Swaps in a nanobody against a putative ent-kaurene synthase

The target was a putative ent-kaurene synthase from fabids, possibly just one domain of it.

Target sequence: MFNKVDLSVSSYDTAWVAMVPSPNSEKEPFFPECVNWLLDNQLHDGTWGPPNLHPLLTKDALSSTLACILALKQWSVGEEQINKGLHFIESNLASATDEVQP

Starting nanobody (both chains numbered sequentially): QVQLVESGGGSVQAGGSLRLSCAASGYTISSYAMAWFRQAPGKGDERVAVISPSGGITNYADSVKGRFTISQDNAKNTVYLQMNSLKPEDTALYYCASQEGMTSTSDVDNWGQGTQVTVSS

Predicted complex (target, then binder):
């Protein structure tokens, strides 16, 4: 039941919007629905999608996962989601580093 | 003086619904993150839901996502847990707590005594 327009919004963009503080209280997000989306929509691999990443898309997944983690950390929420995301980053950075040589 | 009182527990068949209430007295719930925990026999405590003091942020255990909804009514100083599509695995003592933050390891200021939920297959 999603609007067609909403399908173009990336998790990276959602994370940036989630980081915006409320003008009335710097301790609260201006867009809590974006924070809730991050809390509710993490995939089992620790990323925020899409699944079955092509190897060329791993850098995009690393960037978007880091942004989502930072948004959650800014509001001190989602410790479990943050830990899953950090695990994904650690696993994929180590793999990329190990493959420096042919 | 400070007290959390749960109600709404009971027995229900799998697939059923229950709504738990947690009424607070002696302090204002909008000053804390409010959470629901459960204790099943032979298992440790599990936080199933938490709501931010403002009510804007909610987070759920993976085991209950999409089935449980936490909410609050500040006028009644009460926190709710709507539990839908109940499974036998949801059988537990459910209790509410006030926390200093949103993480599962945040310090708890107060606990309720709990209300039993039993889901039969």
């Amino acid at each position: 039941m999603f609007n067609k327009v909403d399908l173009s919004v990336s998790s990276y963009d959602t994370a940036w919007v989630a980081m915006v503080p409320s003008p009335n209280s710097e301790k609260e997000p201006f867009f809590p629905e974006c924070v809730n989306w991050l809390l509710d929509n993490q995939l089992h691999d620790g990323t925020w999608g899409p699944p079955n990443l092509h190897p060329l898309l791993t850098k995009d997944a690393l960037s978007s996962t880091l942004a989502c983690i930072l948004a959650l950390k800014q509001w001190s929420v989602g410790e479990e989601q943050i830990n899953k995301g950090l695990h994904f980053i650690e696993s994929n950075l180590a793999s990329a580093t190990d493959e420096v040589q042919p | 003086q400070v007290q959390l009182v749960e109600s709404g527990g009971g027995s229900v068949q799998a697939g059923g619904s229950l709504r738990l209430s947690c009424a607070a007295s002696g302090y204002t719930i909008s000053s804390y993150a409010m959470a629901w925990f459960r204790q099943a026999p032979g298992k440790g405590d599990e936080r199933v839901a938490v709501i931010s003091p403002s009510g804007g942020i909610t987070n759920y255990a993976d085991s209950v996502k999409g089935r449980f909804t936490i909410s609050q009514d500040n006028a009644k100083n009460t926190v709710y847990l709507q539990m839908n599509s109940l499974k036998p695995e949801d059988t537990a003592l459910y209790y509410c707590a006030s926390q200093e933050g949103m993480t599962s390891t945040s310090d708890v200021d107060n606990w309720g005594q709990g209300t039993q939920v039993t889901v039969s297959s």

All structures here were computed, and every effect on binding was judged from those models rather than measured.

The first design was S52→N, at a CDR2 serine that had no consistent contact with the target. What it did, basically, was boost predicted binding, so it became the working design. N52 only grazed the target's E28, which hardly explained the gain.

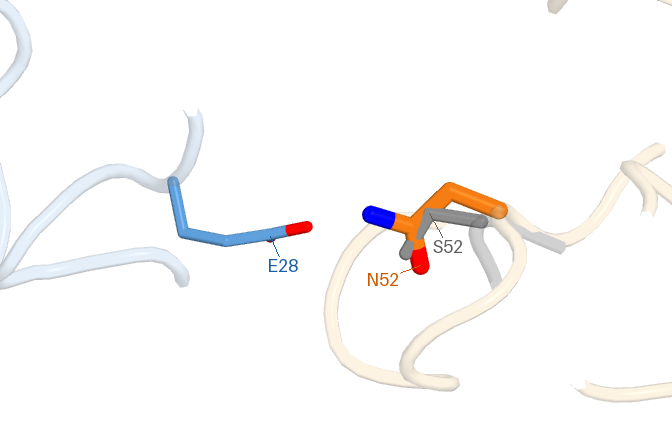
S52→N beside target E28, with the old side chain gray, the new one orange and the target blue. Dashes in these pictures mark polar contacts in a single prediction; only those that persist from model to model count as bonds in the text.

Next came N59→L in CDR2, where the asparagine rested against the target's L39 and hydrogen-bonded to its Q81. The variant's predicted affinity sank far below the working design's, and the swap was dropped. The nanobody could not be placed reliably. Leucine is about the same size, but its side chain cannot hydrogen-bond, so losing the link to Q81 was a plausible cause.

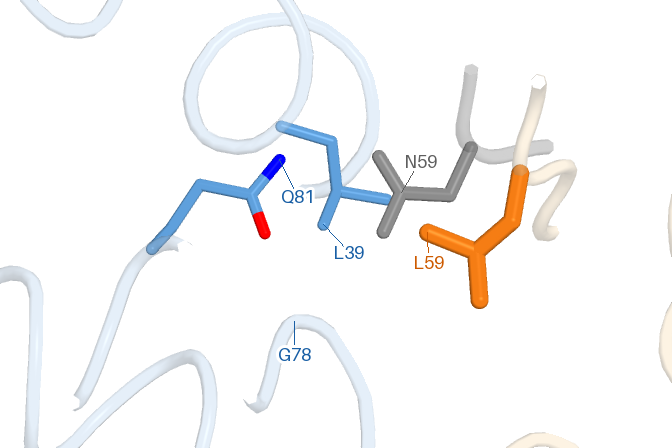
N59→L with target L39, G78 and Q81.

S54→L + I57→R changed a CDR2 serine that hydrogen-bonded to target E28 and an isoleucine that lay against target P29 and V35. The pair was classed as strongly affinity-reducing in the prediction and was discarded. No dependable binding mode emerged. Removing a hydrogen bond or pushing a charge into a nonpolar patch could each have been responsible.

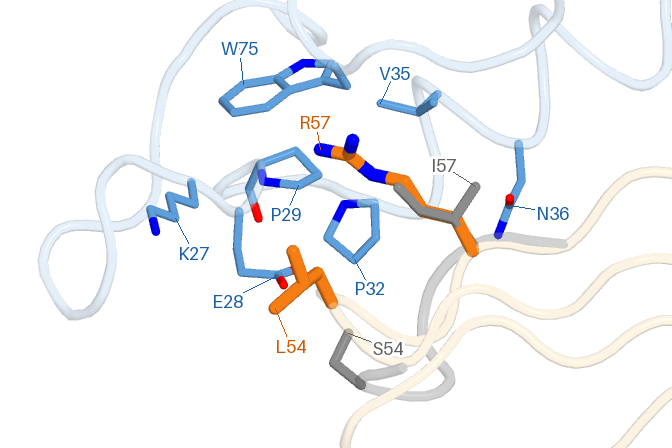
S54→L + I57→R laid onto the earlier pose, near target E28, P29, P32 and V35.

G56→S + S106→D involved a CDR2 glycine with a backbone hydrogen bond to target N36 and a CDR3 serine with no regular partner. The swaps left the nanobody a stronger predicted binder, and both joined the working design. S56 kept the backbone bond and added packing against target P32, while D106 made no lasting contact and the binder's T103 stopped packing against target E79. Filling the space beside P32 seemed the likelier source of the gain, though neither swap was tried alone.

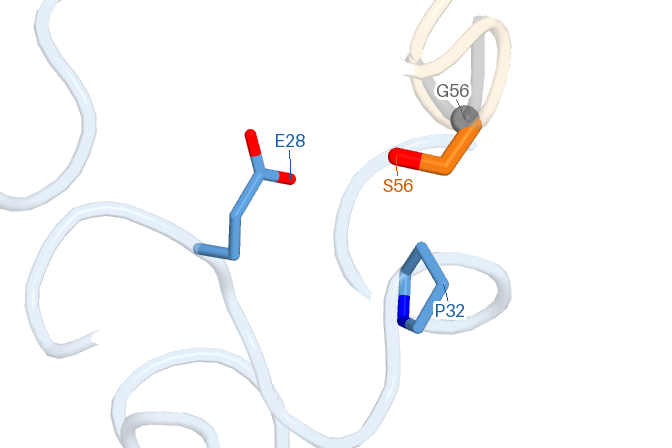
G56→S with target E28 and P32.

N59→V returned to the asparagine that met target L39 and Q81. Its basic effect was to cut predicted binding sharply, so N59 stayed. The complex was too uncertain to read contacts from, but valine, like leucine, has no polar group to offer Q81.

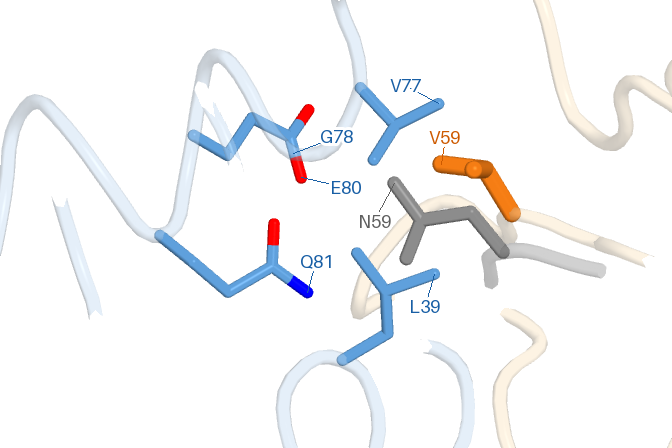
N59→V with target L39, V77, G78, E80 and Q81.

S54→P replaced the serine that hydrogen-bonded to target E28. Expected affinity fell far below that of the working design, which kept its serine. Proline still touched E28 but made no hydrogen bond. The carboxylate probably needed a donor here, and proline may also have strained the loop.

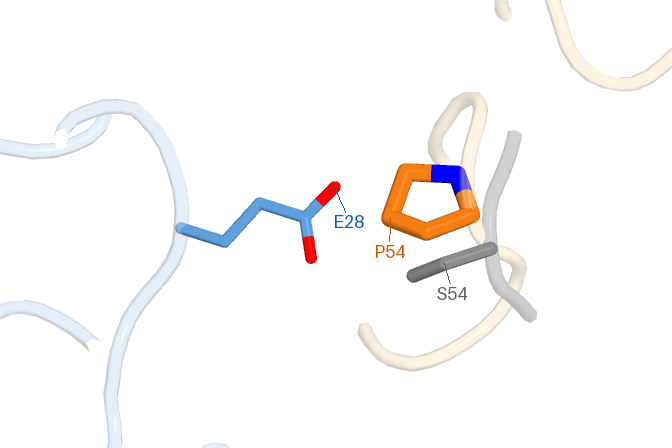
S54→P beside target E28.

N52→S + S104→L reverted the residue grazing target E28 and replaced a CDR3 serine that held target E79 through backbone and side-chain hydrogen bonds. The prediction put this design down as strongly affinity-reducing, and it was set aside. It gave no trustworthy pose. Undoing the earlier gain at position 52 and setting a greasy side chain beside a glutamate could both have contributed.

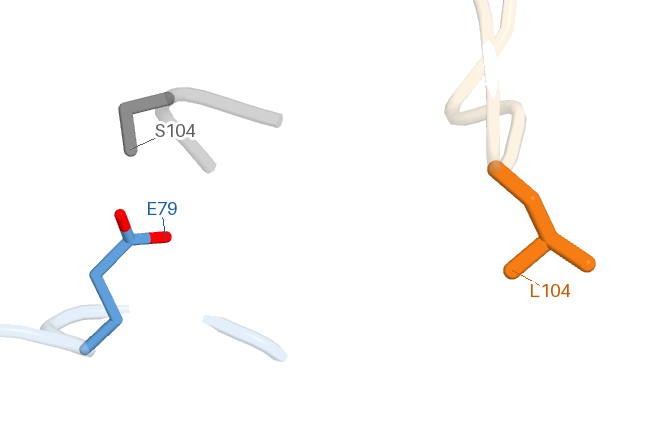
S104→L laid onto the earlier pose, beside target E79.

I57→Y swapped the isoleucine lying against target P29 and V35. It left the nanobody a much weaker binder in the model, so I57 remained. No convincing complex formed. The patch may simply have had too little room for a long, rigid ring with a polar tip.

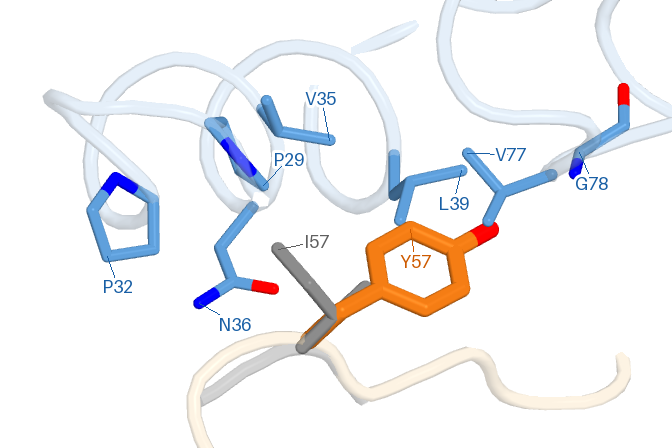
I57→Y laid onto the earlier pose, among target residues including P29, P32, V35 and L39.

N52→D + S54→K changed both the residue that brushed target E28 and the one that hydrogen-bonded to it. What the pair did was reduce predicted binding severely, and neither swap was kept. The nanobody's placement became uncertain. Aspartate may have repelled E28, and lysine, despite its complementary charge, may have been too long to stand in for serine.

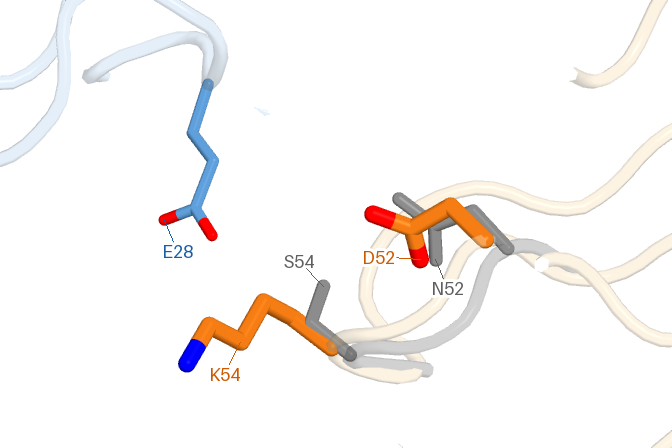
N52→D + S54→K beside target E28.

S104→F was a single swap of the serine hydrogen-bonded to target E79. This variant's computed affinity dropped far below the working design's, and it went no further. F104 found no stable contact, and the binder's K65 stopped packing against target D40. The binder gained a salt bridge from R47 to target E80 and a hydrogen bond from S56 to target E28, but these apparently could not make up for losing the hold on E79.

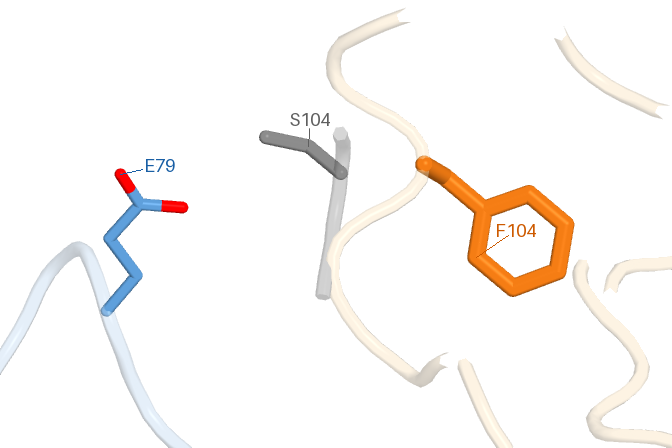
S104→F beside target E79.

T58→K + T103→N replaced a CDR2 threonine with a backbone hydrogen bond to target N36 and a CDR3 threonine that only skimmed target S76 and E79. The predicted classification was affinity-enhancing, and both swaps entered the working design. K58 simply kept the backbone bond. N103 hydrogen-bonded to the target backbone at S76, G78 and E79 and nestled against V77 and E79, while the binder's T105 took over from S104 in bonding to E79. An amide can both donate and accept hydrogen bonds, which suits exposed backbone, so N103 looked like the main contributor, although it was not tested separately.

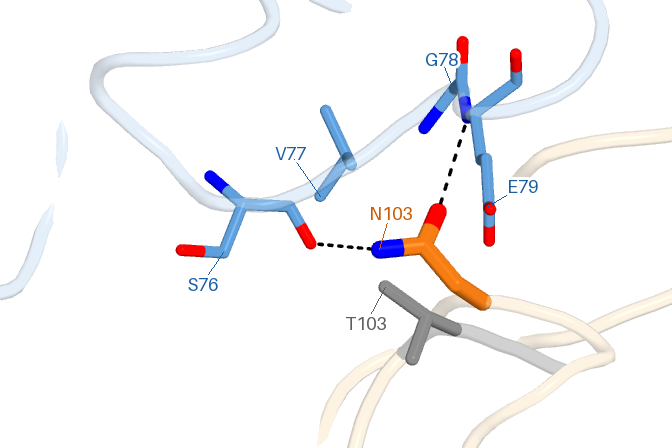
T103→N with target S76, V77, G78 and E79.

M102→Q altered the CDR3 methionine that leaned on target V77. It made the nanobody a far weaker predicted binder and was rejected. Glutamine still reached V77, but the nanobody shifted on the target. A polar amide was probably a poor substitute for methionine against a valine.

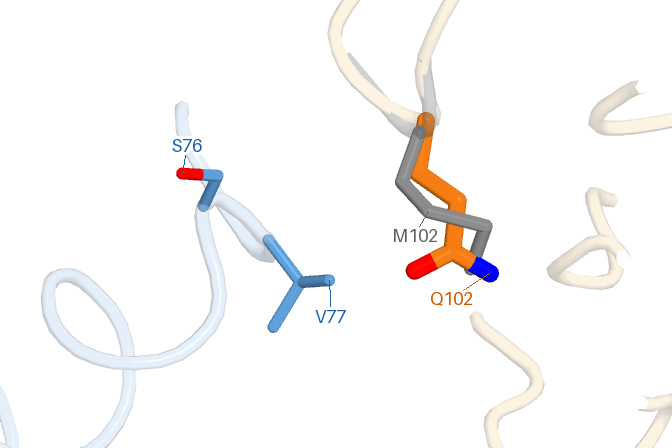
M102→Q with target S76 and V77.

N52→K + K58→S changed the asparagine at the edge of target E28 and the lysine whose backbone bonded to target N36. In essence, the pair slashed predicted binding, and the working design stood. With no reliable pose, the cause was unclear. Position 58 had made the same backbone bond as threonine or lysine, so crowding by the long K52 was my first guess.

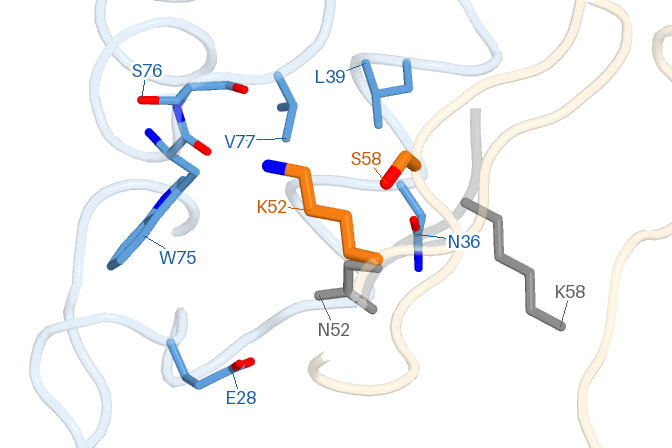
N52→K + K58→S laid onto the earlier pose, with target residues including E28, N36 and L39.

S104→R replaced a serine that by now hydrogen-bonded to target E80. Predicted affinity stayed about level with the working design, which retained S104. Arginine made only glancing contact with target E79 and formed no salt bridge. The position may have mattered less once the binder's N103 and T105 held E79, or arginine may have suited the acidic surroundings better than leucine and phenylalanine had.

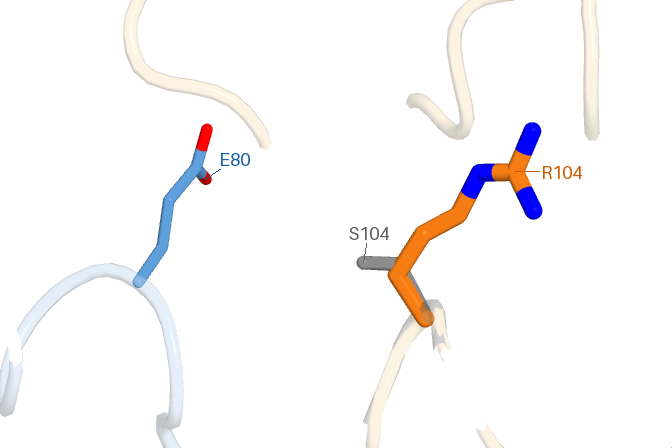
S104→R beside target E80.

N52→I + S56→R changed the asparagine grazing target E28 and a serine that now hydrogen-bonded to E28, sat against target P32 and kept its backbone bond to target N36. This design fell into the strongly affinity-reducing class in the prediction and was abandoned. Its binding mode could not be resolved. Arginine may have been too large beside P32, or isoleucine unsuitable next to E28.

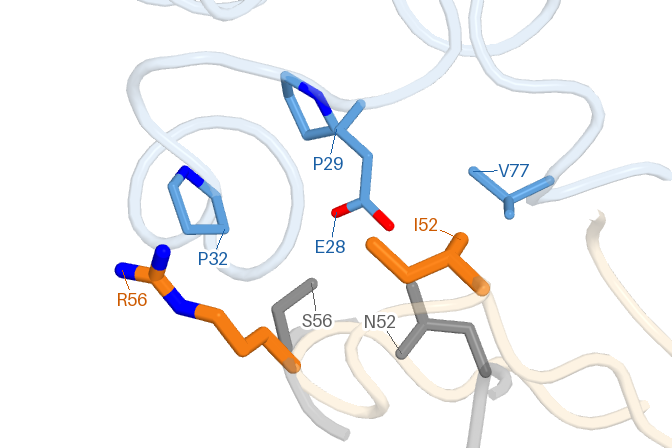
N52→I + S56→R with target E28, P29, P32 and V77.

N59→W again replaced the asparagine contacting target L39 and Q81. It left the nanobody a weaker binder by prediction and was not adopted. Tryptophan kept a hydrogen bond to Q81 but lay against target E80 instead of L39, and the bonding to target E79 passed from the binder's T105 back to S104. The loss was smaller than with leucine or valine, consistent with the Q81 bond being valuable and asparagine fitting best.

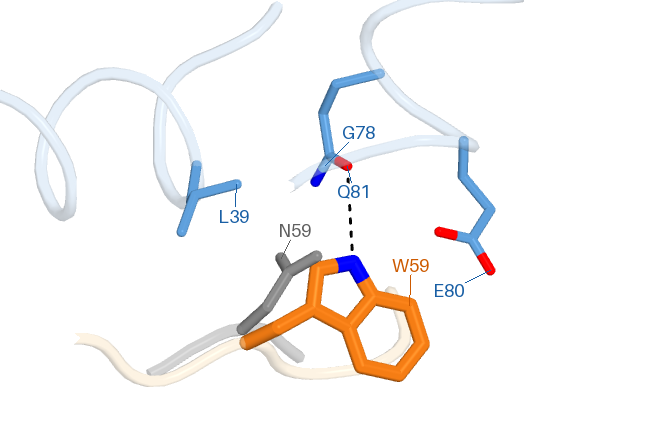
N59→W with target L39, G78, E80 and Q81.

S56→L + T105→H involved the serine touching target E28, P32 and N36 and a CDR3 threonine that both hydrogen-bonded to and rested on target E79. What this did, basically, was leave predicted binding about where it was, so the working design did not change. L56 kept the P32 and N36 contacts without the E28 bond, H105 still bonded to E79, and the binder's I57 moved from target P29 to P32. Packing at position 56 may thus have mattered more than its hydroxyl, unless the swaps offset each other.

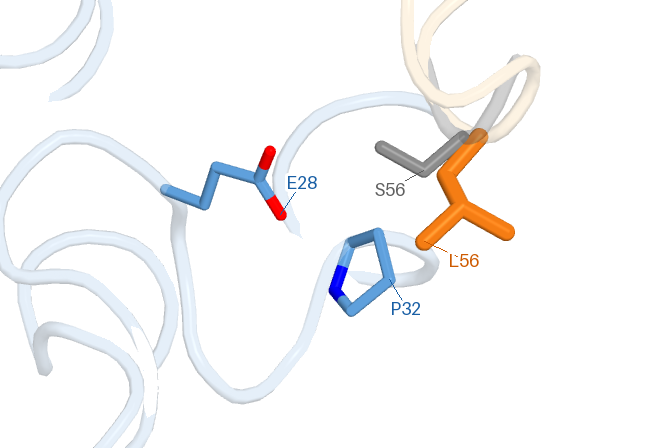
S56→L with target E28 and P32.

N59→T + N103→S shortened the asparagine at target L39 and Q81 and the one gripping the target from S76 to E79. The computed verdict was strongly affinity-reducing, and both asparagines stayed. T59 still met L39 but lost Q81, and S103 had only a hydrogen bond to E79. The binder's D62 came close to the like-charged target E80, and its S104 replaced T105 in bonding to E79. Both new side chains were probably too short for the old bonds, but their shares of the loss could not be separated.

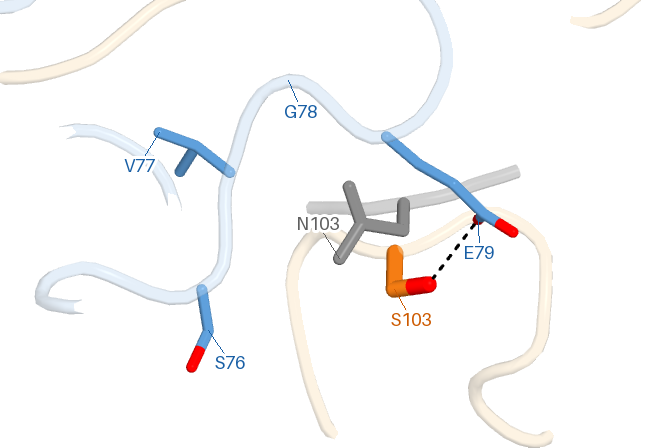
N103→S with target S76, V77, G78 and E79.

The best design overall carried S52→N + G56→S + T58→K + T103→N + S106→D. It was predicted to bind far better than the starting nanobody, with a confidently modelled interface.

Final sequence: QVQLVESGGGSVQAGGSLRLSCAASGYTISSYAMAWFRQAPGKGDERVAVINPSGSIKNYADSVKGRFTISQDNAKNTVYLQMNSLKPEDTALYYCASQEGMNSTDDVDNWGQGTQVTVSS

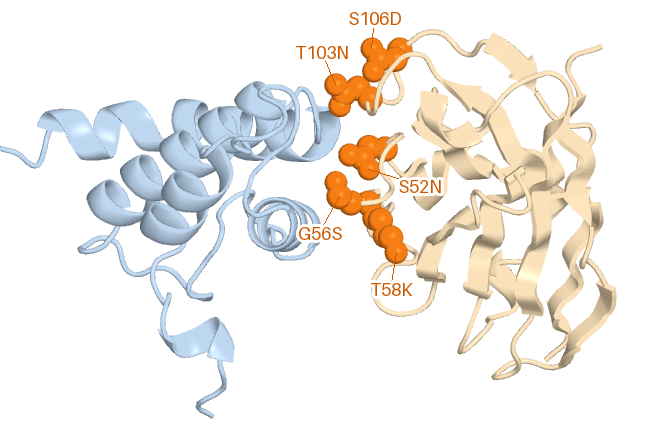
The whole final complex, with the target pale blue, the binder pale orange and the side chains that differ from the start as orange spheres.

For this target, the predictions favored a CDR2 of compact, closely matched side chains. That meant asparagine at 52, a small hydrogen-bond donor at 54 for target E28, a side chain at 56 to cover target P32, isoleucine at 57 for target P29 and V35, and asparagine at 59 to reach both target L39 and Q81. The backbone at 56 and 58 held target N36. In the framework, which was never varied, D62 paired with target K84, and K65 met target L39 and D40.

In CDR3, the predictions favored methionine at 102 against target V77, asparagine at 103 for the target backbone from S76 to E79, and polar residues at 104 and 105 facing target E79 and E80. They went against designs with a bulky or charged residue at 57, a polar amide at 102, a hydrophobic residue at 104, or lost hydrogen bonds at 54 and 59. Although the site was rich in glutamates, no design that put lysine or arginine at 52, 54, 56 or 104 improved predicted binding.